# Designing a minibinder against an HTH araC/xylS-type domain

The target is an HTH araC/xylS-type domain-containing protein from Alphaproteobacteria.

Target sequence: MLDIAVAQIRAQLQAGDVSIEDAARSMDTSVRTLQRELQQAGADFRSLTSAVRIERATELLMGTNVSVTSISEELGYSSPAGFSRAFRKATGLGPREFRSTDPGNDRRGVKWQDAFVAPMG

Starting binder, the first incumbent: MSEEEIARFIVEKMKELLRSFPVAPPELRKLARKAFRRFERSGGSLHSAIALLFFILLIAESSKDKEIREQAKKYKEELTKKLKERSQ

In silico complex, binder last:
């Protein structure tokens, strides 16, 4: 269920607008049924959409030189400030701050091992 | 290590994290497995691994299970801390 909904959200984000109504239509179901099934799977449409948007923002910030303004518009935020606030809430960093960590223009993200070793239990 | 080796190491650590949760929702595990396969097919760049991590961690952070939310938040904070260290 979640994987199908995420796939629909990704497809719609590429077209520039994401709505639960369009997602439900594409999945040949009702909004009410989609909301219920997502809730039973432990999620909701807004949280899935936010996660997909942040995933895409991360790719654009680290993998390209696309401006923060253009990223905001591509992802369907009403303003660059709104995007920046949402991105900071999600990642703990503003978009410009996040971009300055980009390993793509740095030789090779050699220092990333330490970020990903410690939290395992 | 090469950038690809680091990316693969990161993804393996995330898989291990999901297995170590006391009860990971089956739908979250299925979604993560599919995302890991997509990452592997894309060639496994470091920025793709980081994007994947935030995607999974944000969904886990919205989980109804408090322990999963807290572990996801903690892991996300560590990831962000390491990103900040790199930016100096």
């Amino acid at each position: 269920m979640l994987d199908i909904a995420v796939a629909q959200i990704r497809a719609q984000l590429q077209a520039g607008d994401v709505s639960i109504e369009d997602a439900a239509r594409s999945m040949d179901t009702s909004v009410r049924t989609l909301q219920r099934e997502l809730q039973q799977a432990g999620a909701d449409f807004r949280s899935l959409t936010s996660a997909v948007r942040i995933e895409r923002a991360t790719e654009l910030l680290m993998g390209t030189n696309v401006s923060v303004t253009s990223i905001s518009e591509e992802l369907g935020y009403s303003s660059p400030a709104g995007f920046s606030r949402a991105f900071r809430k999600a990642t703990g960093l503003g978009p410009r701050e996040f971009r300055s960590t980009d390993p793509g223009n740095d030789r090779r993200g050699v220092k990333w091992q330490d970020a990903f070793v410690a939290p395992m239990g | 290590m090469s950038e690809e080796e680091i990316a693969r190491f990161i993804v393996e650590k995330m898989k291990e994290l999901l297995r170590s949760f006391p009860v990971a929702p089956p739908e979250l595990r299925k979604l993560a497995r599919k995302a890991f396969r997509r990452f592997e097919r894309s060639g496994g760049s470091l920025h793709s691994a980081i994007a994947l991590l935030f995607f999974i961690l944000l969904i886990a952070e919205s989980s109804k299970d408090k322990e999963i939310r807290e572990q996801a938040k903690k892991y996300k904070e560590e990831l962000t801390k390491k990103l900040k260290e790199r930016s100096q």

Nothing here was measured: the structures were computed, and each mutation's effect was inferred by comparing interface scores from a structure prediction model.

## Step 1: I50N + L83F

I50N, in helix 3 of the binder, was paired with L83F in helix 4. The pair was far inferior by the score, so the starting design remained the incumbent. In that design, I50 rested on the target's M62, while L83 lay against the target's F98 and T101. With both mutations in place, neither new side chain could be positioned with confidence. Polar asparagine is probably a poor partner for greasy M62, but the pair was never split, so the blame cannot be assigned.

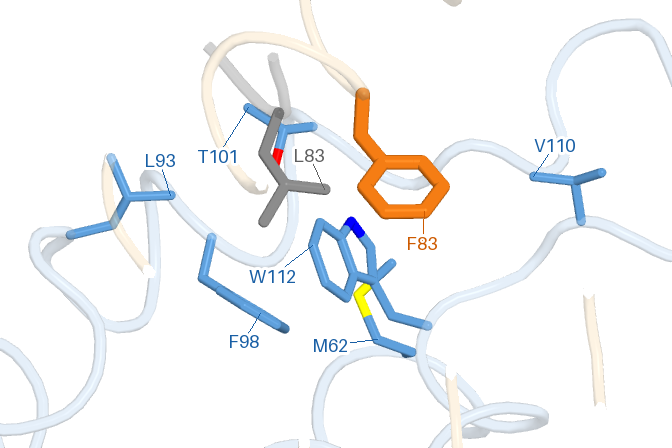
L83F in close-up, with the old side chain in gray, the new one in orange, and target residues including M62, F98 and T101 in blue. Only one of the repeated predictions is pictured each time, with dashes for its possible hydrogen bonds; a bond that most other predictions lack is treated as absent in the text.

## Step 2: H47R + L58V

Both mutations fell in helix 3: H47R near its start and L58V further along. Together they were predicted to boost binding, and the double mutant became the new incumbent. H47 had touched the target's M62 and G63. R47 kept those contacts, added P103 and G104, formed a side-chain H-bond to the backbone of M62, and made a salt bridge with D102. V58 still met the target's A51 and I54, gaining S50 but losing A90. The new pairing of positive R47 with negative D102 is a likely contributor, though the whole pose shifted and L58V was not tested alone.

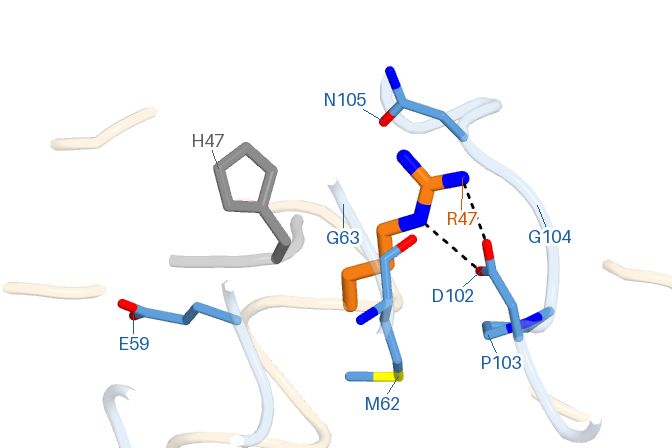
H47R beside the target's M62, G63, D102, P103 and G104.

## Step 3: K34W + G44E + V58L

This step combined K34W in helix 2, G44E in the loop before helix 3, and V58L, which restored the starting residue at that position. The triple was predicted to destabilize the complex severely, and the incumbent stayed. K34 had formed a salt bridge with the target's D3; W34 lost it and made only slight contact with R10. E44 gained an H-bond from its own backbone to W112, and L58 traded S50 for A90. Losing the charge pair with D3 may have hurt, but three mutations changed at once.

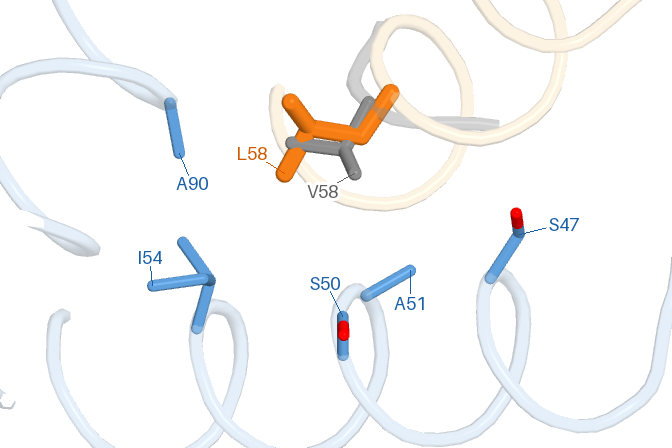
V58L beside the target's S50, A51, I54 and A90.

## Step 4: I59V + K76Q

I59V shortened a helix 3 side chain, and K76Q removed a charge from helix 4. Predicted affinity was essentially unchanged, so the incumbent was kept. V59 still met the target's L48 but no longer reached A51. Q76 reproduced every contact of K76: side-chain H-bonds to the backbone of K89 and A90, and packing against A90 and T91. Glutamine is also long and polar, which may be why the charge seemed dispensable here.

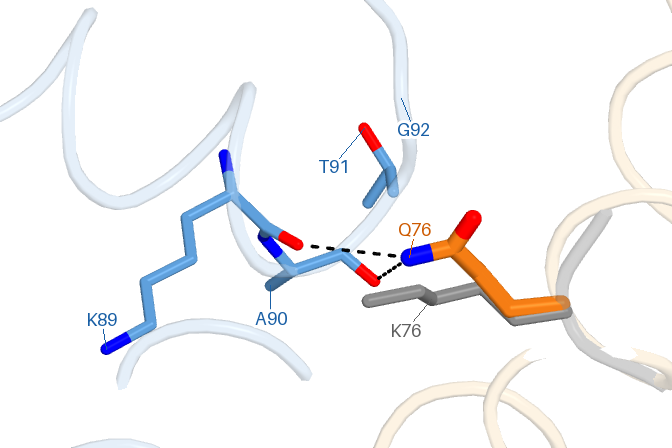
K76Q beside the target's K89, A90 and T91.

## Step 5: R29N + R86Y

R29N was in helix 2 and R86Y near the end of helix 4. The score barely moved, and the incumbent was not replaced. Position 29 had no lasting contact with the target before or after. At position 86, arginine and tyrosine did the same two things: each rested on the target's P103 and made a side-chain H-bond to its backbone. With the contacts preserved, a flat result is unsurprising.

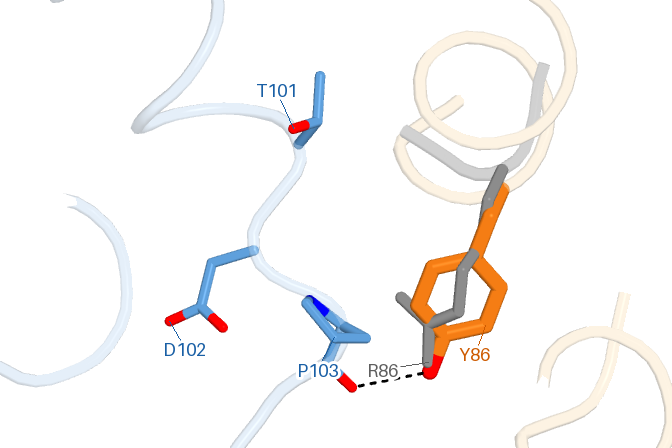
R86Y beside the target's T101, D102 and P103.

## Step 6: E27N + R33V + A51Y

Two mutations, E27N and R33V, were in helix 2, and the third, A51Y, was in helix 3. Predicted affinity fell sharply, leaving the incumbent in place. E27 had held the backbone of the target's M1 through an H-bond and touched L2 and A41, despite sitting near the like-charged D3. R33 had no steady contact, and A51 rested on E59. None of the three replacements could be placed with confidence. Tyrosine is far bulkier than alanine and may not have fitted at position 51, but the triple does not isolate it.

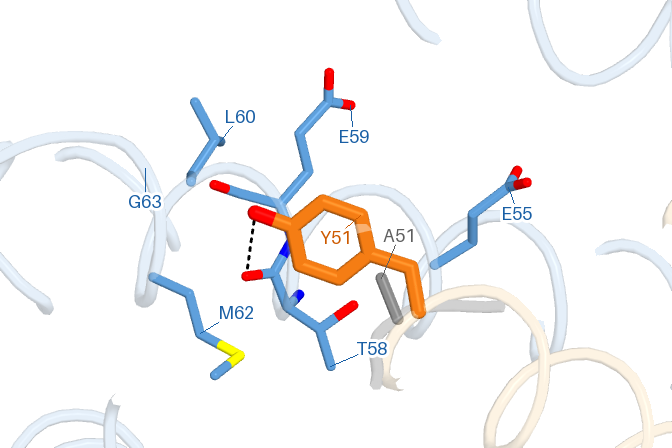
A51Y beside the target's E55, T58, E59 and M62.

## Step 7: L18R + S45N

L18R was in helix 1 and S45N in the loop before helix 3. The pair was superior by the score and became the new incumbent. L18 had made no steady contact, whereas R18 lay along the target's F116 and V117. N45, like S45, only grazed the target, near D106 and W112. Elsewhere, L46 gained D106, while M14 lost F116 and K64 lost Q39. The longer arginine's added contact may have helped, though S45N came with it.

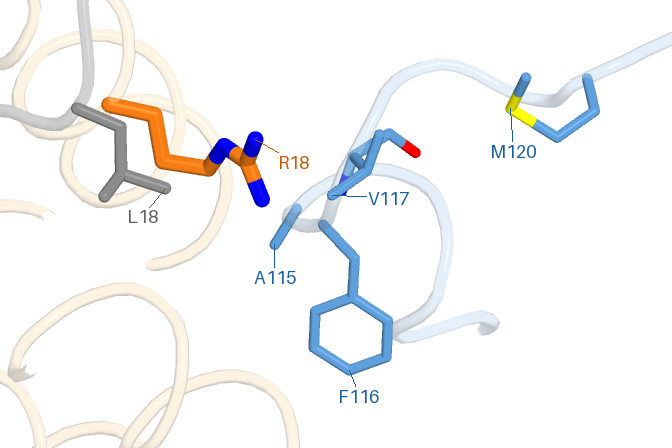
L18R beside the target's A115, F116 and V117.

## Step 8: E27Q + T80R

E27Q was in helix 2 and T80R in helix 4. Together they were predicted to diminish binding greatly, so the incumbent held. Q27 looked sound: it kept L2 and A41, made side-chain H-bonds to the backbone of M1 and L2, and no longer placed a negative charge near D3. T80 had made a side-chain H-bond to the backbone of the target's T91 and touched L93. R80 lost that bond and lay on G92 and L93 instead. The missing H-bond is one plausible cause, although this pair alone cannot prove it.

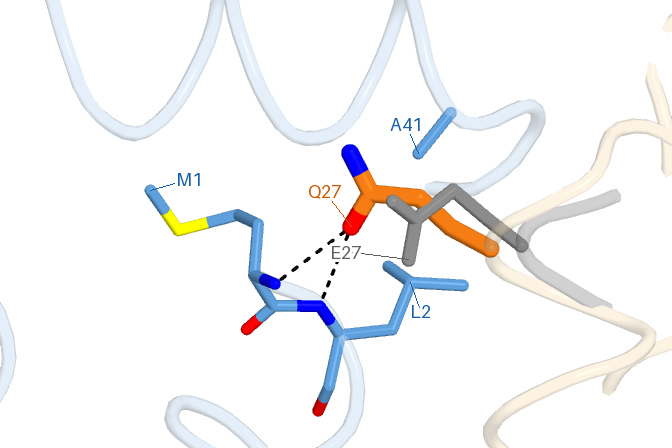
E27Q beside the target's M1, L2 and A41.

## Step 9: A35E + K84L + R86F

A35E was in helix 2, while K84L and R86F were both in helix 4. The triple was predicted to stabilize the complex, and it took over as the incumbent. A35 had made no steady contact; E35 formed a salt bridge with the target's R10, though it also sat near the like-charged E55. L84 kept its place on L93 but gave up K84's salt bridge with E97. F86 still covered P103 without the H-bond that R86 had made. The new charge pair with R10 may have contributed, but credit cannot be divided among the three.

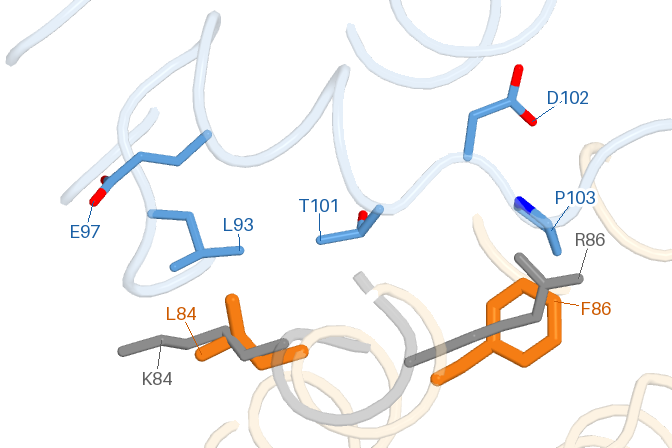
K84L and R86F beside the target's L93, E97 and P103.

## Step 10: L46V + A49L

Both mutations were in helix 3, L46V trimming a side chain and A49L enlarging one. The pair was inferior by the score, and the incumbent survived. L46 had covered the target's P103 and W112, but V46 reached only P103. L49 gained W112 and F116, where A49 had merely grazed W112. L83 also lost its contact with M62. Shorter valine may cover this greasy patch less well, yet the extra contacts at position 49 did not rescue the pair.

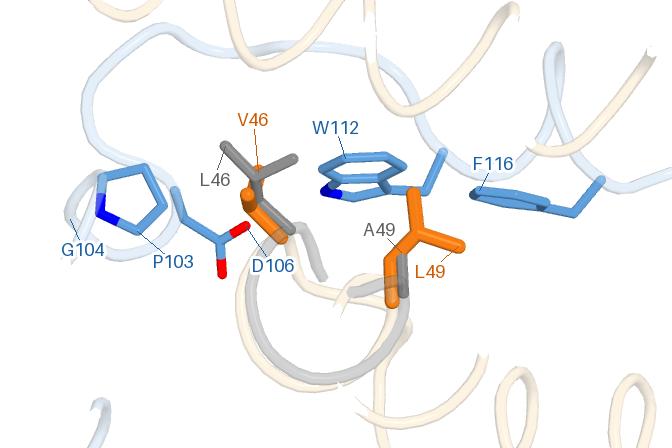
L46V and A49L beside the target's P103, W112 and F116.

## Step 11: E27Q + A51V

E27Q returned, this time with A51V in helix 3. Predicted affinity held level, and the incumbent was retained. Q27 again touched L2 and A41 and made side-chain H-bonds to the backbone of M1 and L2. V51 kept the target's T58 and E59 but lost E55. Valine is only slightly larger than alanine, which may explain why it was tolerated. The level result also casts more suspicion on T80R for the loss in step 8, although the incumbent had changed since then.

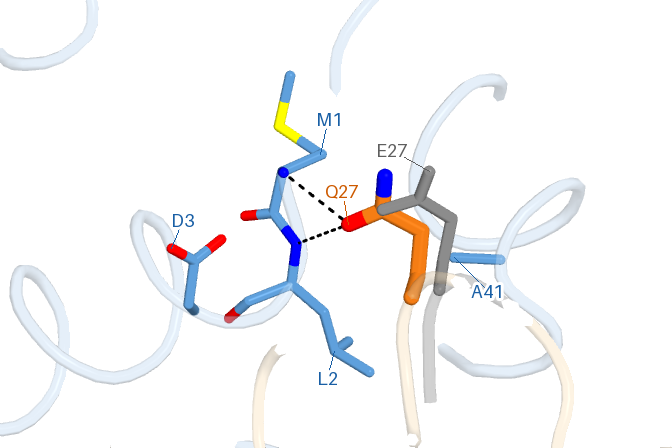
E27Q, on the later incumbent, beside the target's M1, L2 and A41.

## Step 12: I59Y + S87N

I59Y was in helix 3 and S87N close to the end of helix 4. The complex was predicted to be strongly destabilized, so the incumbent stood. I59 had rested on the target's L48 and A51. Y59 kept L48, lost A51, and reached L2 and A43. N87 kept T101 and added a side-chain H-bond to the backbone of S100. The bulk of tyrosine at position 59 is a reasonable suspect, since smaller valine had been tolerated there.

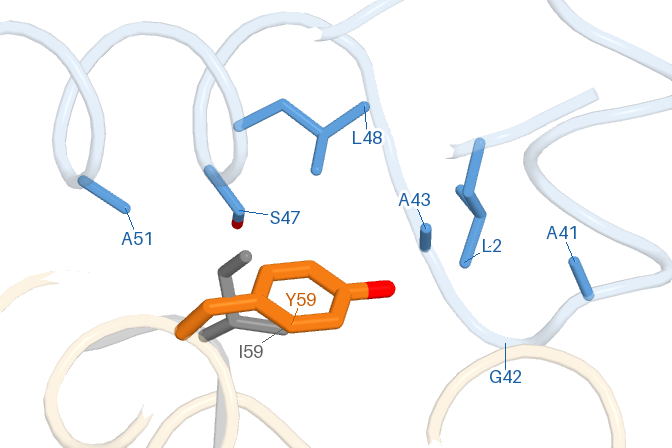
I59Y beside the target's L2, A43, L48 and A51.

## Step 13: F55Q + K64E

F55Q replaced an aromatic ring in helix 3, and K64E reversed a charge in the loop after it. The pair was neutral by the score, and the incumbent remained. F55 had covered the target's V6, A51, V52 and E55. Q55 kept only A51 and E55 but formed an H-bond with R10. E64 touched G42, where K64 had barely met Q39. The new H-bond may have offset the lost greasy contact.

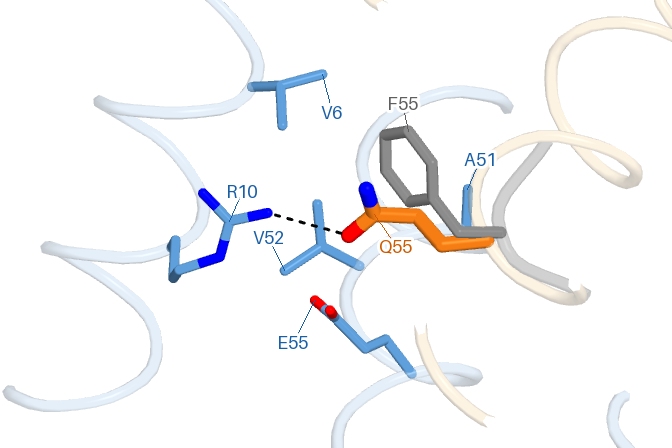
F55Q beside the target's V6, R10, A51, V52 and E55.

## Step 14: L31S + N45D

L31S was in helix 2 and N45D in the loop before helix 3. Predicted affinity fell, and the incumbent was kept. L31 had nestled among the target's L2, D3 and V6, while S31 held on to L2 alone. D45, like N45, only skimmed W112. Small, polar serine probably covers this greasy spot poorly.

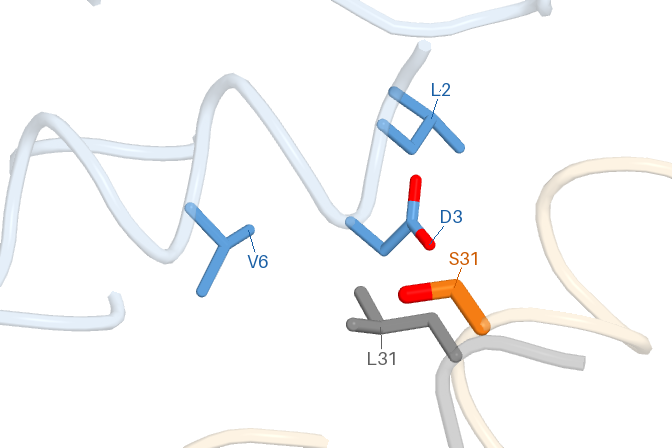
L31S beside the target's L2, D3 and V6.

## Step 15: A7V + N45L + A49R

A7V was in helix 1, N45L in the loop before helix 3, and A49R in helix 3. The triple was predicted to diminish binding, and the incumbent was unchanged. Each new side chain found a partner: V7 moved from the target's V110 to V117, L45 met D114, and R49 met V117. But the pose shifted, and L28 lost L2, R38 lost R10, and F39 lost F116. The contacts do not show which mutation was responsible.

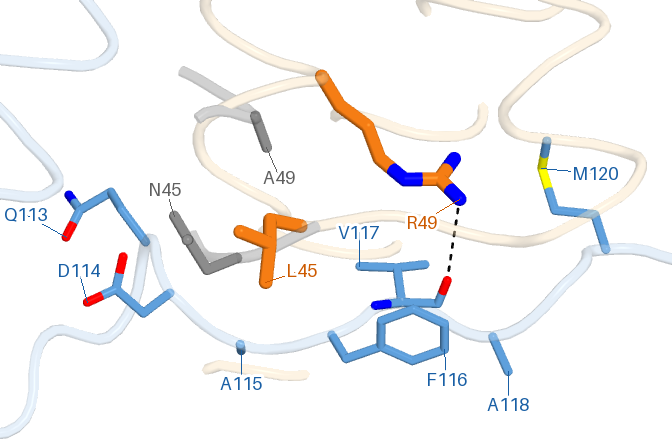
N45L and A49R beside the target's D114 and V117.

## Step 16: G43N + L83Y

G43N was in the loop before helix 3 and L83Y in helix 4. The pair was inferior by the score, so the incumbent was not displaced. Neither G43 nor N43 made steady contact. L83 had touched the target's M62 and T101; Y83 kept both, added L93, F98 and P103, and made side-chain H-bonds to the backbone of F98 and D102. Meanwhile, A51 lost T58 and E59. The richer contacts at position 83 do not explain the decline.

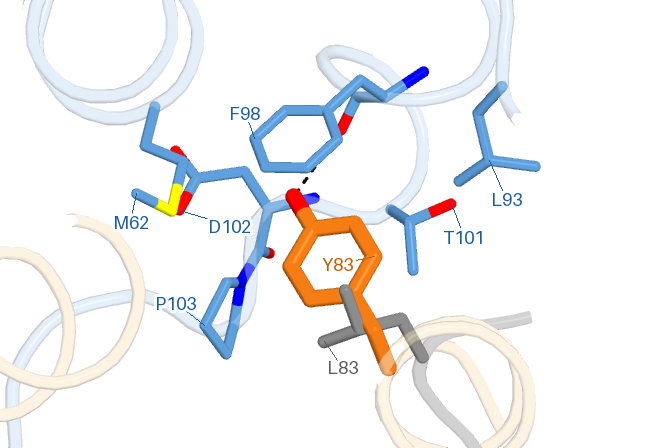
L83Y beside the target's M62, L93, F98, T101 and P103.

## The best design

The overall best was the incumbent set in step 9, predicted to be far superior to the starting design. It carried L18R, A35E, S45N, H47R, L58V, K84L and R86F.

Final binder: MSEEEIARFIVEKMKELRRSFPVAPPELRKLARKEFRRFERSGGNLRSAIALLFFILVIAESSKDKEIREQAKKYKEELTKKLLEFSQ

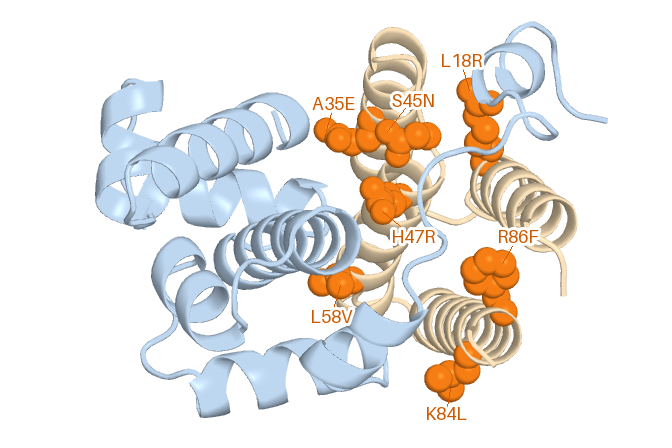
The whole final complex, with the target in pale blue, the binder in pale orange, and the side chains that differ from the start as orange spheres.

## What this target wants from a binder

The predictions favored a greasy core edged with matched charges. In helix 2, L31 suited the target's L2 and V6, and serine there came with a loss. K34 paired with D3, and E35 with R10. In helix 3, R47 answered D102 and rested on M62, while L46 covered P103 and W112.

Size mattered along helix 3. Positions 51 and 59 accepted valine, but tyrosine at either appeared only in strongly losing combinations. Position 49 was best left as alanine, since leucine and arginine both came with losses. F55 was less essential than its contacts suggested, because glutamine was tolerated.

In helix 4, T80 was worth keeping for its H-bond to T91. Position 76 needed length and polarity more than charge. Leucine served at 83, where both aromatic replacements came with losses, and at 84, against L93. An aromatic suited position 86, beside P103.

Some doubt remains. Every step combined mutations, so most of these preferences are suspicions rather than isolated effects. R18's contact with F116 and V117 was absent from the final interface, so its value is unclear. And as steps 10 and 16 showed, added contacts did not guarantee a better prediction.